Biochemist: The target is a bacterial DUF4262 domain-containing protein: MKPNEVKALQDIEVYGCHILHVLAEDDSPPFCYSMGIEKCTGQPELIITGLKRELTHGIINEYNNRIKNGETFEADRYYDGFLKGFPVLFKKVDRLHYAEYFGWAQWLYGRDHFSALQLIYPTTAGVWPWEAKAIDSYLKMLPRLYRV

The starting minibinder is: MVKVELTEEDIEIIREIHEELSYYMRTNPALKNPPEFYPEEYKDVSEEELEERKKLRKEYRQKRRLVVKILQEIEKERQ

In silico complex, binder last:
Amino acid sequence: MKPNEVKALQDIEVYGCHILHVLAEDDSPPFCYSMGIEKCTGQPELIITGLKRELTHGIINEYNNRIKNGETFEADRYYDGFLKGFPVLFKKVDRLHYAEYFGWAQWLYGRDHFSALQLIYPTTAGVWPWEAKAIDSYLKMLPRLYRV
Amino acid sequence: MVKVELTEEDIEIIREIHEELSYYMRTNPALKNPPEFYPEEYKDVSEEELEERKKLRKEYRQKRRLVVKILQEIEKERQ
């Protein structure tokens, strides 16, 4: 087993989660996602796109901690406590996107046999991606991984 | 704007294209996202090959995103 795979399995065993960080490319924002939360708790994995690595790492850890304390998160509801000064919302990720975004989770779970939520956040001006005034630079940071 | 009519056979072929693209992205190391690289596996990979892999990933993302868009529109129309 390769060192990265050992590390990932150790993190899942010790912390209940391993966090993957994917670098930006020309046509893709940077993103982070969890693997192992569903294995440990039965709750969905989390993906966050377009935010700084350190911020997204902290948000995924908070998500996992609240799940360990018995909380569950519903799609299309607003939640506080993940992003300082702003609510967030979760959307169920369409499994049609899994091959592009969840390579390590597919390795762990053996294909598409897991669920995932995408964290949706507003701009600093409080604009959400479904609003008419949402500009393209913001929308590119939040690819639509969910069904409309 | 171009509009087309799709038969049930056309829709099934589009689903098969999606499965094929997904299989390649799951099984081909050249198509994996950058941080999913294992340094040990790629330490002898030239910079030219790394750049070719970046181009290939972009091409497959474009193809895959188009197929996904089509499948999502089909699903929306059939609701």

Structural biologist: Every structure and binding outcome we discuss is a computational prediction, not a measurement.

Biochemist: Suppose we change binder tyrosine 38 to serine. What happens to binding?

Structural biologist: Probably little, so the starting design remains the incumbent. In the binder's loop, Tyr38 rests against target Asn4, which the smaller serine only grazes.

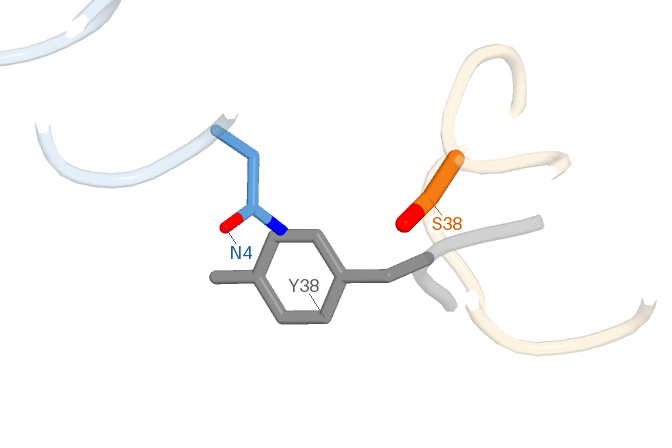
Tyrosine 38 to serine, with the old binder laid onto the new pose: old side chain gray, new one orange, target Asn4 blue. Each close-up shows one of several predicted models, with close polar atoms joined by dashes; the text counts only contacts that most of the models share.

Biochemist: Asparagine 33 to phenylalanine with glutamate 41 to tyrosine: keep or toss?

Structural biologist: Either; predicted binding is about the same, and the incumbent stays. Loop residue 33 trades a hydrogen bond to the target's Glu100 backbone for wider packing on target Val22, Glu25, Ser28 and Phe31. Position 41, previously without steady contact, reaches target Trp104.

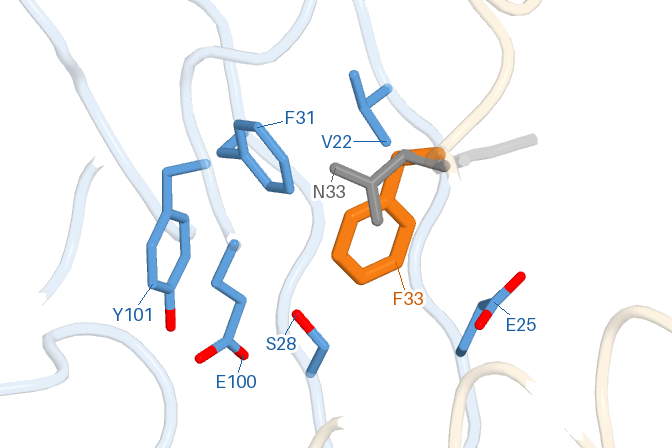
Asparagine 33 to phenylalanine, with target Val22, Glu25, Ser28, Phe31 and Glu100.

Biochemist: Is a variant with phenylalanine 37 to asparagine and glutamine 72 to histidine worse than the incumbent?

Structural biologist: No, it is predicted to bind better, and both replacements carry forward. Where phenylalanine has no steady contact, Asn37 hydrogen-bonds to the target backbone at Ile19 and His21. On the binder's second helix, His72 turns a glancing contact into a hydrogen bond with target Asp94. Either replacement could be responsible.

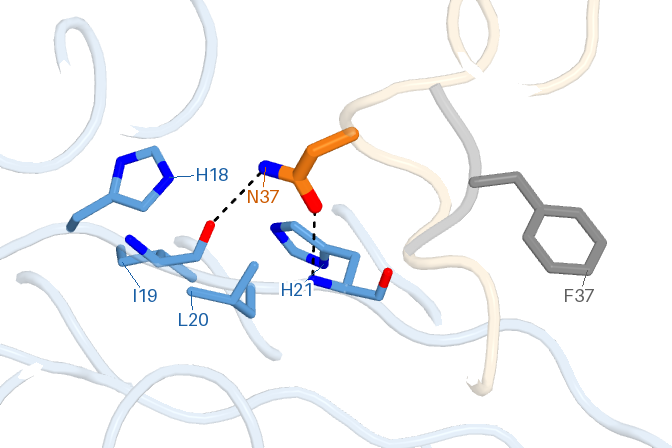
Phenylalanine 37 to asparagine, with target Ile19, Leu20 and His21 and the old binder laid onto the new pose.

Biochemist: Is arginine 65 to lysine expected to increase affinity?

Structural biologist: No, a decrease is expected. From the second helix, Arg65 forms salt bridges with target Asp27 and Glu100 and hydrogen-bonds to the Asp27 backbone. Lysine keeps only the Asp27 bridge, suggesting that arginine's branched tip matters beyond its charge.

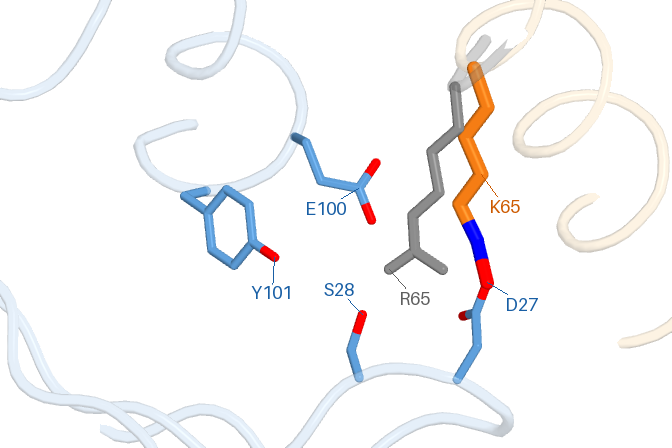
Arginine 65 to lysine, with target Asp27 and Glu100.

Biochemist: Were the binder to carry arginine 57 to histidine, how would it fare?

Structural biologist: Likely far worse than the incumbent. Arg57, on the same helix, forms a salt bridge with target Glu25. Histidine makes no lasting contact, presumably because it is shorter and mostly neutral.

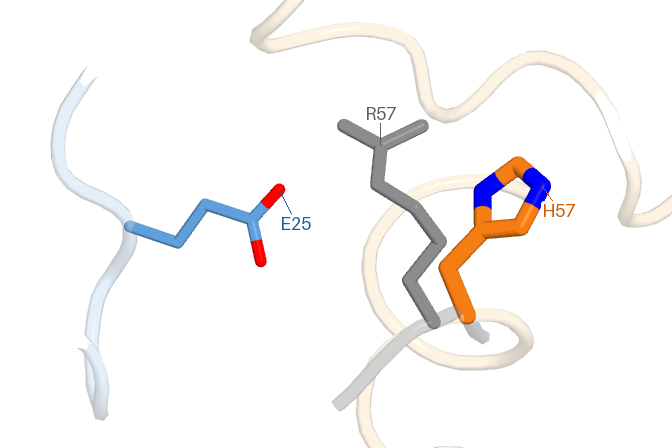
Arginine 57 to histidine, with target Glu25.

Biochemist: Predict the consequence of proline 35 to alanine for target engagement.

Structural biologist: Probably stronger engagement, making this the incumbent. Proline lies against target Leu20, whereas alanine meets target Trp104, and binder His18 regains contacts with target Leu96 lost in round three. Removing proline's constraint may let the loop settle better.

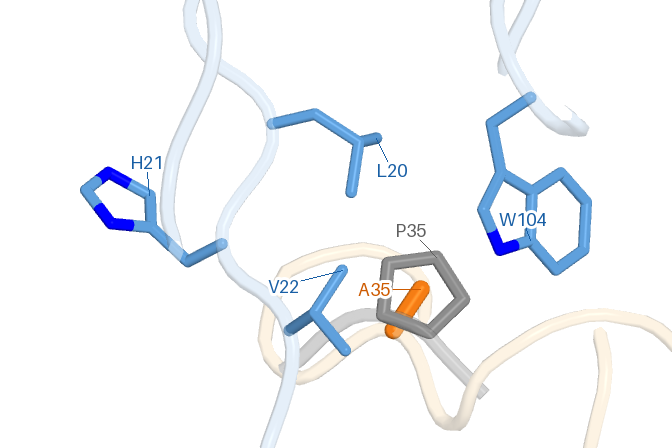
Proline 35 to alanine, with target Leu20 and Trp104.

Biochemist: Suppose we introduce asparagine 33 to aspartate and histidine 72 to glutamine. What happens?

Structural biologist: Probably little change in binding, so neither is kept. Asp33 loses the hydrogen bond to the target's Glu100 backbone and puts negative charge near target Glu25. Gln72 retains the bond to target Asp94 and adds one to His97. The effects may cancel, or both be small.

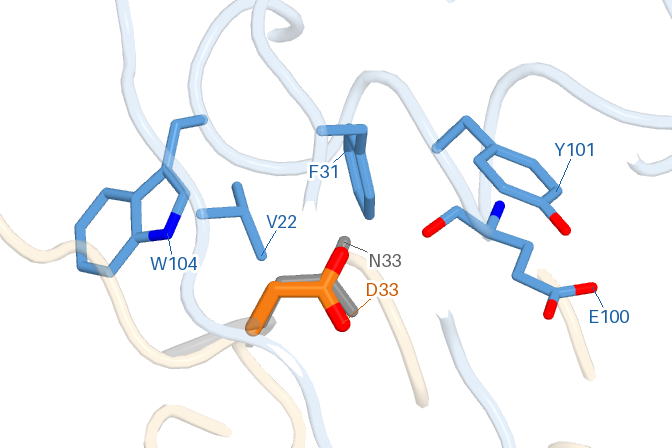
Asparagine 33 to aspartate, with target Val22, Phe31, Glu100 and Trp104.

Biochemist: Alanine 35 to serine with arginine 64 to histidine: keep or toss?

Structural biologist: Either; modelled binding is level, and the incumbent stands. Ser35 exchanges packing against target Trp104 for a hydrogen bond to the target's His21 backbone. On the second helix, position 64 loses its bond to the target's Leu96 backbone.

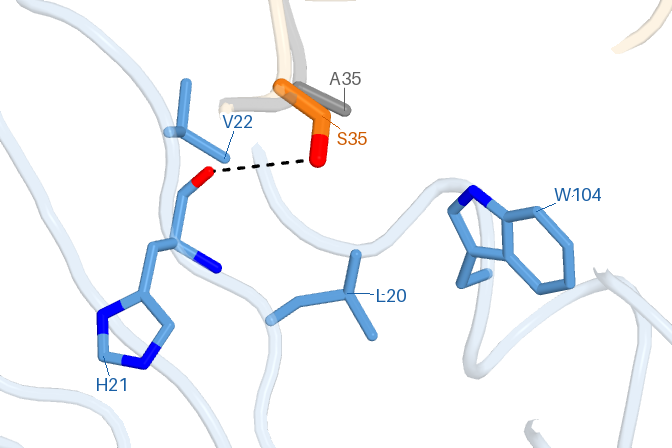
Alanine 35 to serine, with target His21 and Trp104.

Biochemist: Is arginine 64 to histidine alone worse than the incumbent?

Structural biologist: No, it is predicted to be better, and becomes the incumbent. His64 again gives up the backbone bond and only skims the target, while binder Met25 gains contact with target Ala99. Those contacts hardly explain the gain. The comparison does suggest that Ser35 cancels the benefit in the previous round.

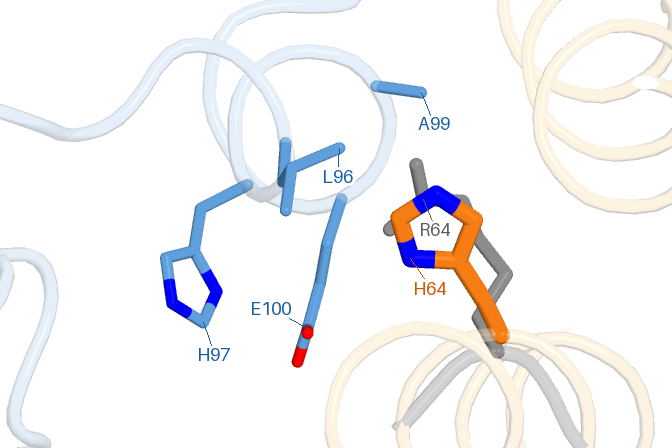
Arginine 64 to histidine, with target Leu96, Ala99 and Glu100.

Biochemist: Is asparagine 37 to glutamate, with leucine 71 to valine, expected to increase affinity?

Structural biologist: No, little change is expected, and neither stays. Glu37 loses the bond to the target's Ile19 backbone, but still bonds to target His21 and adds a salt bridge with target Arg53. On the second helix, Val71 touches target Leu96 as leucine does.

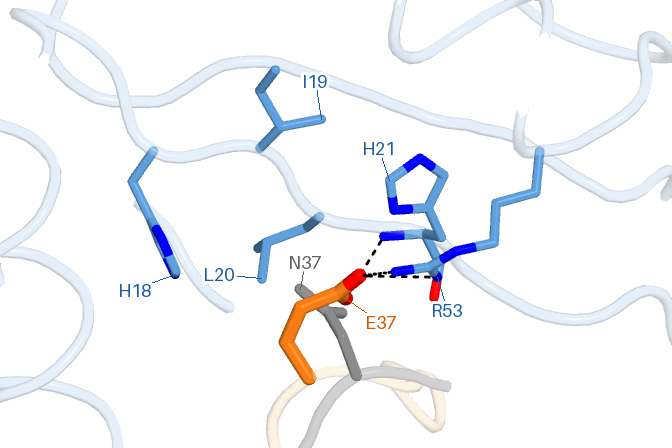
Asparagine 37 to glutamate, with target Ile19, His21 and Arg53.

Biochemist: Were the binder to carry asparagine 37 to glutamine, how would it fare?

Structural biologist: Likely on par with the incumbent, which stays. The longer amide preserves the hydrogen bonds to the target backbone at Ile19 and His21, so the site appears to tolerate extra length.

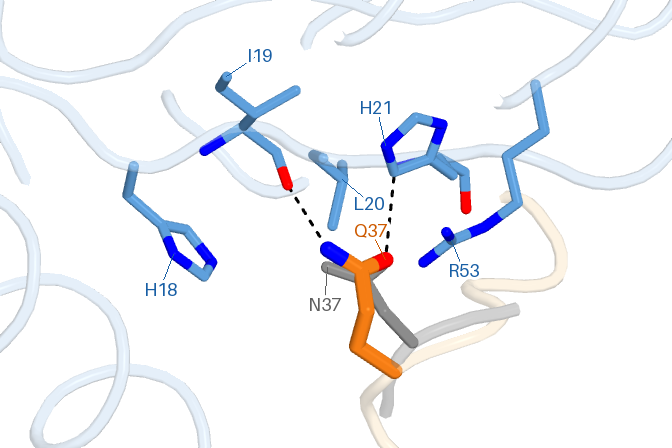
Asparagine 37 to glutamine, with target Ile19, Leu20 and His21.

Biochemist: Predict the consequence of tyrosine 38 to phenylalanine.

Structural biologist: Probably weaker engagement. In this incumbent, Tyr38 nestles against target Asn4, His18, Leu20 and Trp104 and hydrogen-bonds to that histidine. Phenylalanine keeps the packing but lacks the hydroxyl, the likely cost. Serine may be harmless in round one because tyrosine has no such bond in the starting design.

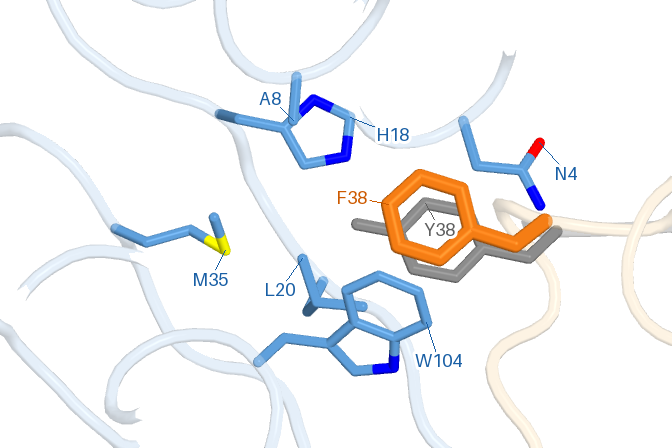
Tyrosine 38 to phenylalanine, with target Asn4, His18, Leu20 and Trp104.

Biochemist: Suppose we change glutamate 75 to glutamine. What happens to binding?

Structural biologist: Probably very little, and the incumbent stays. Glu75, late in the second helix, forms a salt bridge with target Arg147, which neutral glutamine merely brushes. That bridge seems dispensable.

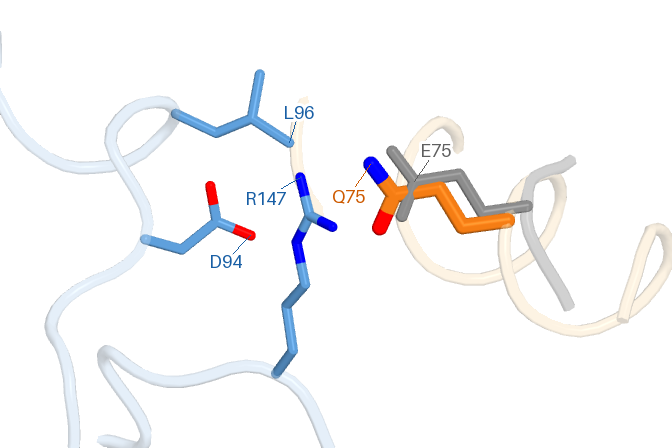
Glutamate 75 to glutamine, with target Asp94, Leu96 and Arg147.

Biochemist: The binder's own histidine 18 to tyrosine: keep or toss?

Structural biologist: Either; predicted binding is essentially unchanged, so histidine remains. From the first helix, both rings lean on target Leu96 and hydrogen-bond to its backbone, apparently doing the same job.

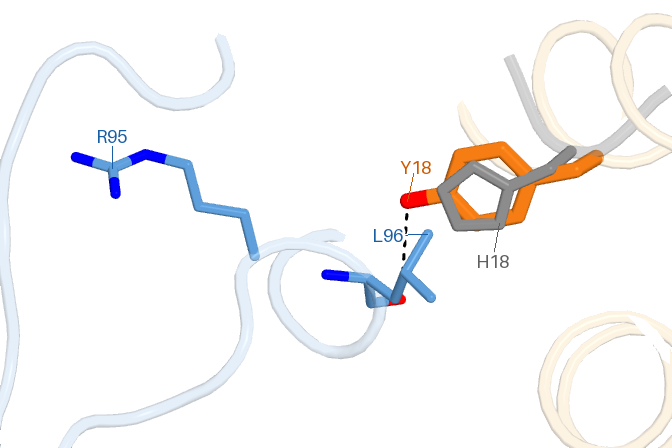
Binder histidine 18 to tyrosine, with target Arg95 and Leu96.

Biochemist: Is the glutamate 75 to aspartate variant worse than the incumbent?

Structural biologist: Yes, it is predicted to bind far worse. Asp75 contacts target Leu96 instead of pairing with Arg147, and the binder sits differently on the target. Glutamine loses that bridge harmlessly, so its loss alone cannot explain this. Aspartate's shorter reach or poorer fit to helices might contribute.

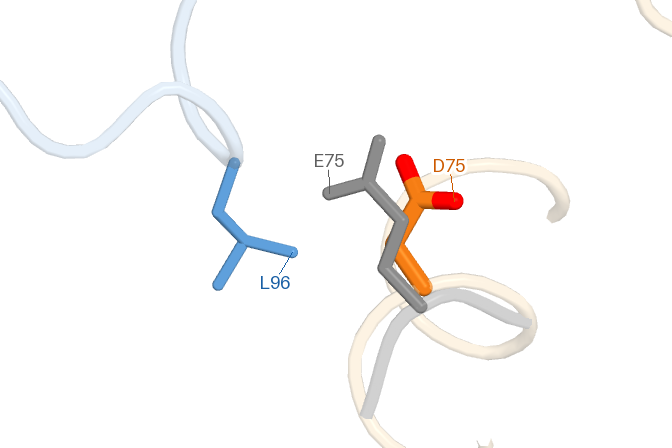
Glutamate 75 to aspartate, with target Leu96 and the old binder laid onto the new pose.

Biochemist: Is glutamate 41 to methionine expected to increase affinity?

Structural biologist: No, it is expected to stay level, so glutamate remains. In this incumbent's loop, Glu41 hydrogen-bonds to target Asn4 and touches Trp104. Methionine packs against target Pro3, Asn4 and Trp104, perhaps making up for the lost bond.

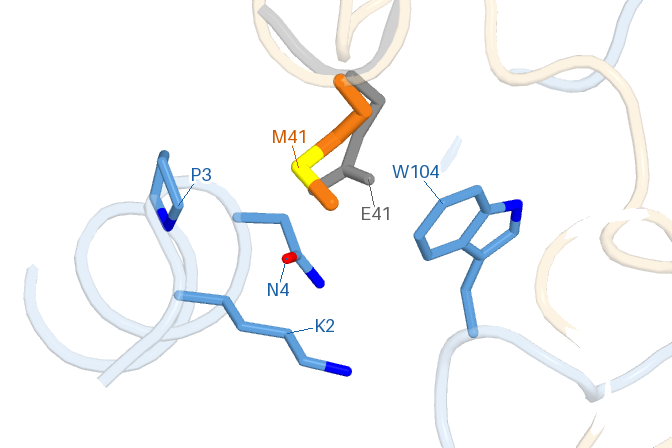
Glutamate 41 to methionine, with target Pro3, Asn4 and Trp104.

Biochemist: Were the binder to carry asparagine 37 to valine and lysine 54 to arginine, how would it fare?

Structural biologist: Likely worse than the incumbent. Valine's side chain cannot hydrogen-bond, and the links to target Ile19 and His21 disappear. Position 54, on the second helix, only grazes target Glu25 either way. Valine is the likelier cause, though this round doesn't isolate it.

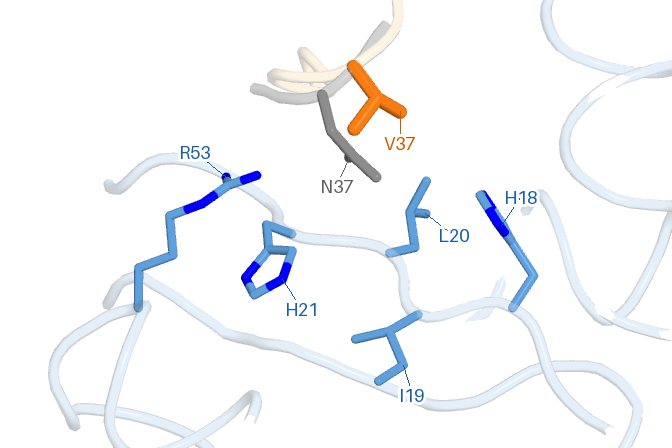
Asparagine 37 to valine, with target Ile19, His21 and Arg53.

Biochemist: Predict the consequence of tyrosine 42 to leucine.

Structural biologist: Probably no change in engagement, so tyrosine stays. This loop residue scarcely reaches target Trp104, and leucine makes no steady contact, so there seems little to lose.

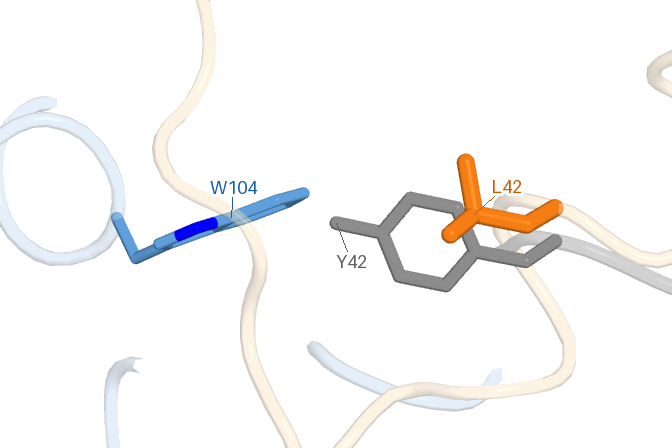
Tyrosine 42 to leucine, with target Trp104.

Biochemist: Suppose we change valine 68 to histidine. What happens to binding?

Structural biologist: It probably weakens greatly. Val68, on the second helix, sits against target Leu96. Histidine keeps that contact, touches target His97 and hydrogen-bonds to target Asp94, while binder His72 loses its own bond to that aspartate. The larger, polar ring may crowd a spot suited to a compact hydrophobic group.

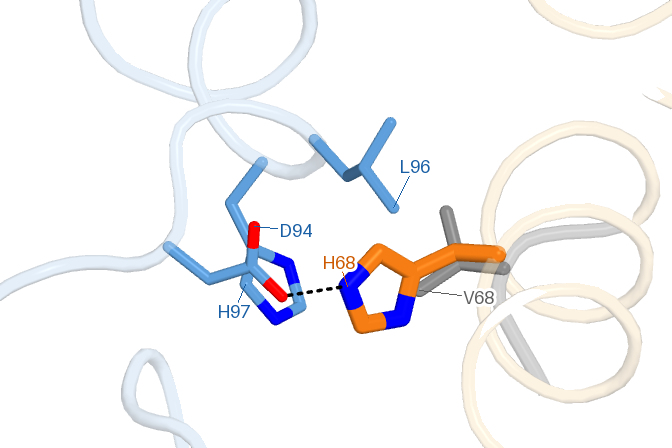
Valine 68 to histidine, with target Asp94, Leu96 and His97.

Biochemist: Which design is best overall?

Structural biologist: The incumbent from round nine, predicted to bind far better than the start. It carries proline 35 to alanine, phenylalanine 37 to asparagine, arginine 64 to histidine and glutamine 72 to histidine.

Its sequence is: MVKVELTEEDIEIIREIHEELSYYMRTNPALKNPAENYPEEYKDVSEEELEERKKLRKEYRQKHRLVVKILHEIEKERQ

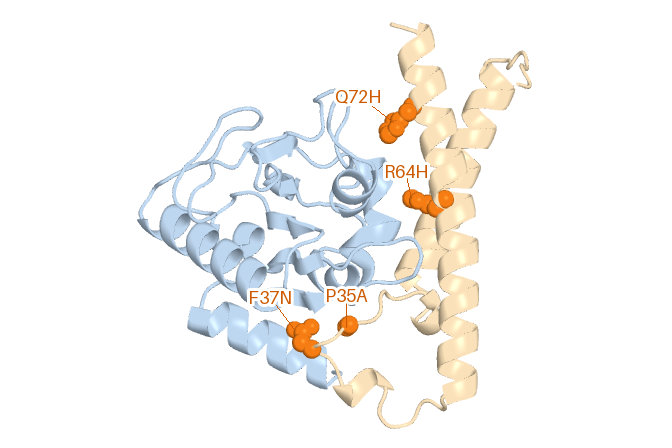
The whole final complex, target pale blue and binder pale orange, with side chains that differ from the start as orange spheres.

Biochemist: What does this target want from a binder?

Structural biologist: The predictions favor arginines facing the target's acidic Glu25, Asp27 and Glu100. Binder Arg57 and Arg65 both appear important, and Arg61 joins that network, though it is never varied. Against target Leu96, they favor a compact hydrophobic residue at binder position 68, with histidine over arginine at 64. Histidine or glutamine at 72 can bond to target Asp94.

In the binder's loop, they favor alanine at 35 beside target Trp104, a polar side chain such as asparagine or glutamine at 37 to bond with the target's strand backbone, and tyrosine at 38 to bond with target His18. Binder positions 18, 41 and 42 tolerate the replacements tried.

They argue against histidine at 57 or 68, lysine at 65, phenylalanine at 38, aspartate at 75 and probably valine at 37. Even a replacement that preserves charge or ring shape can lower predicted binding here.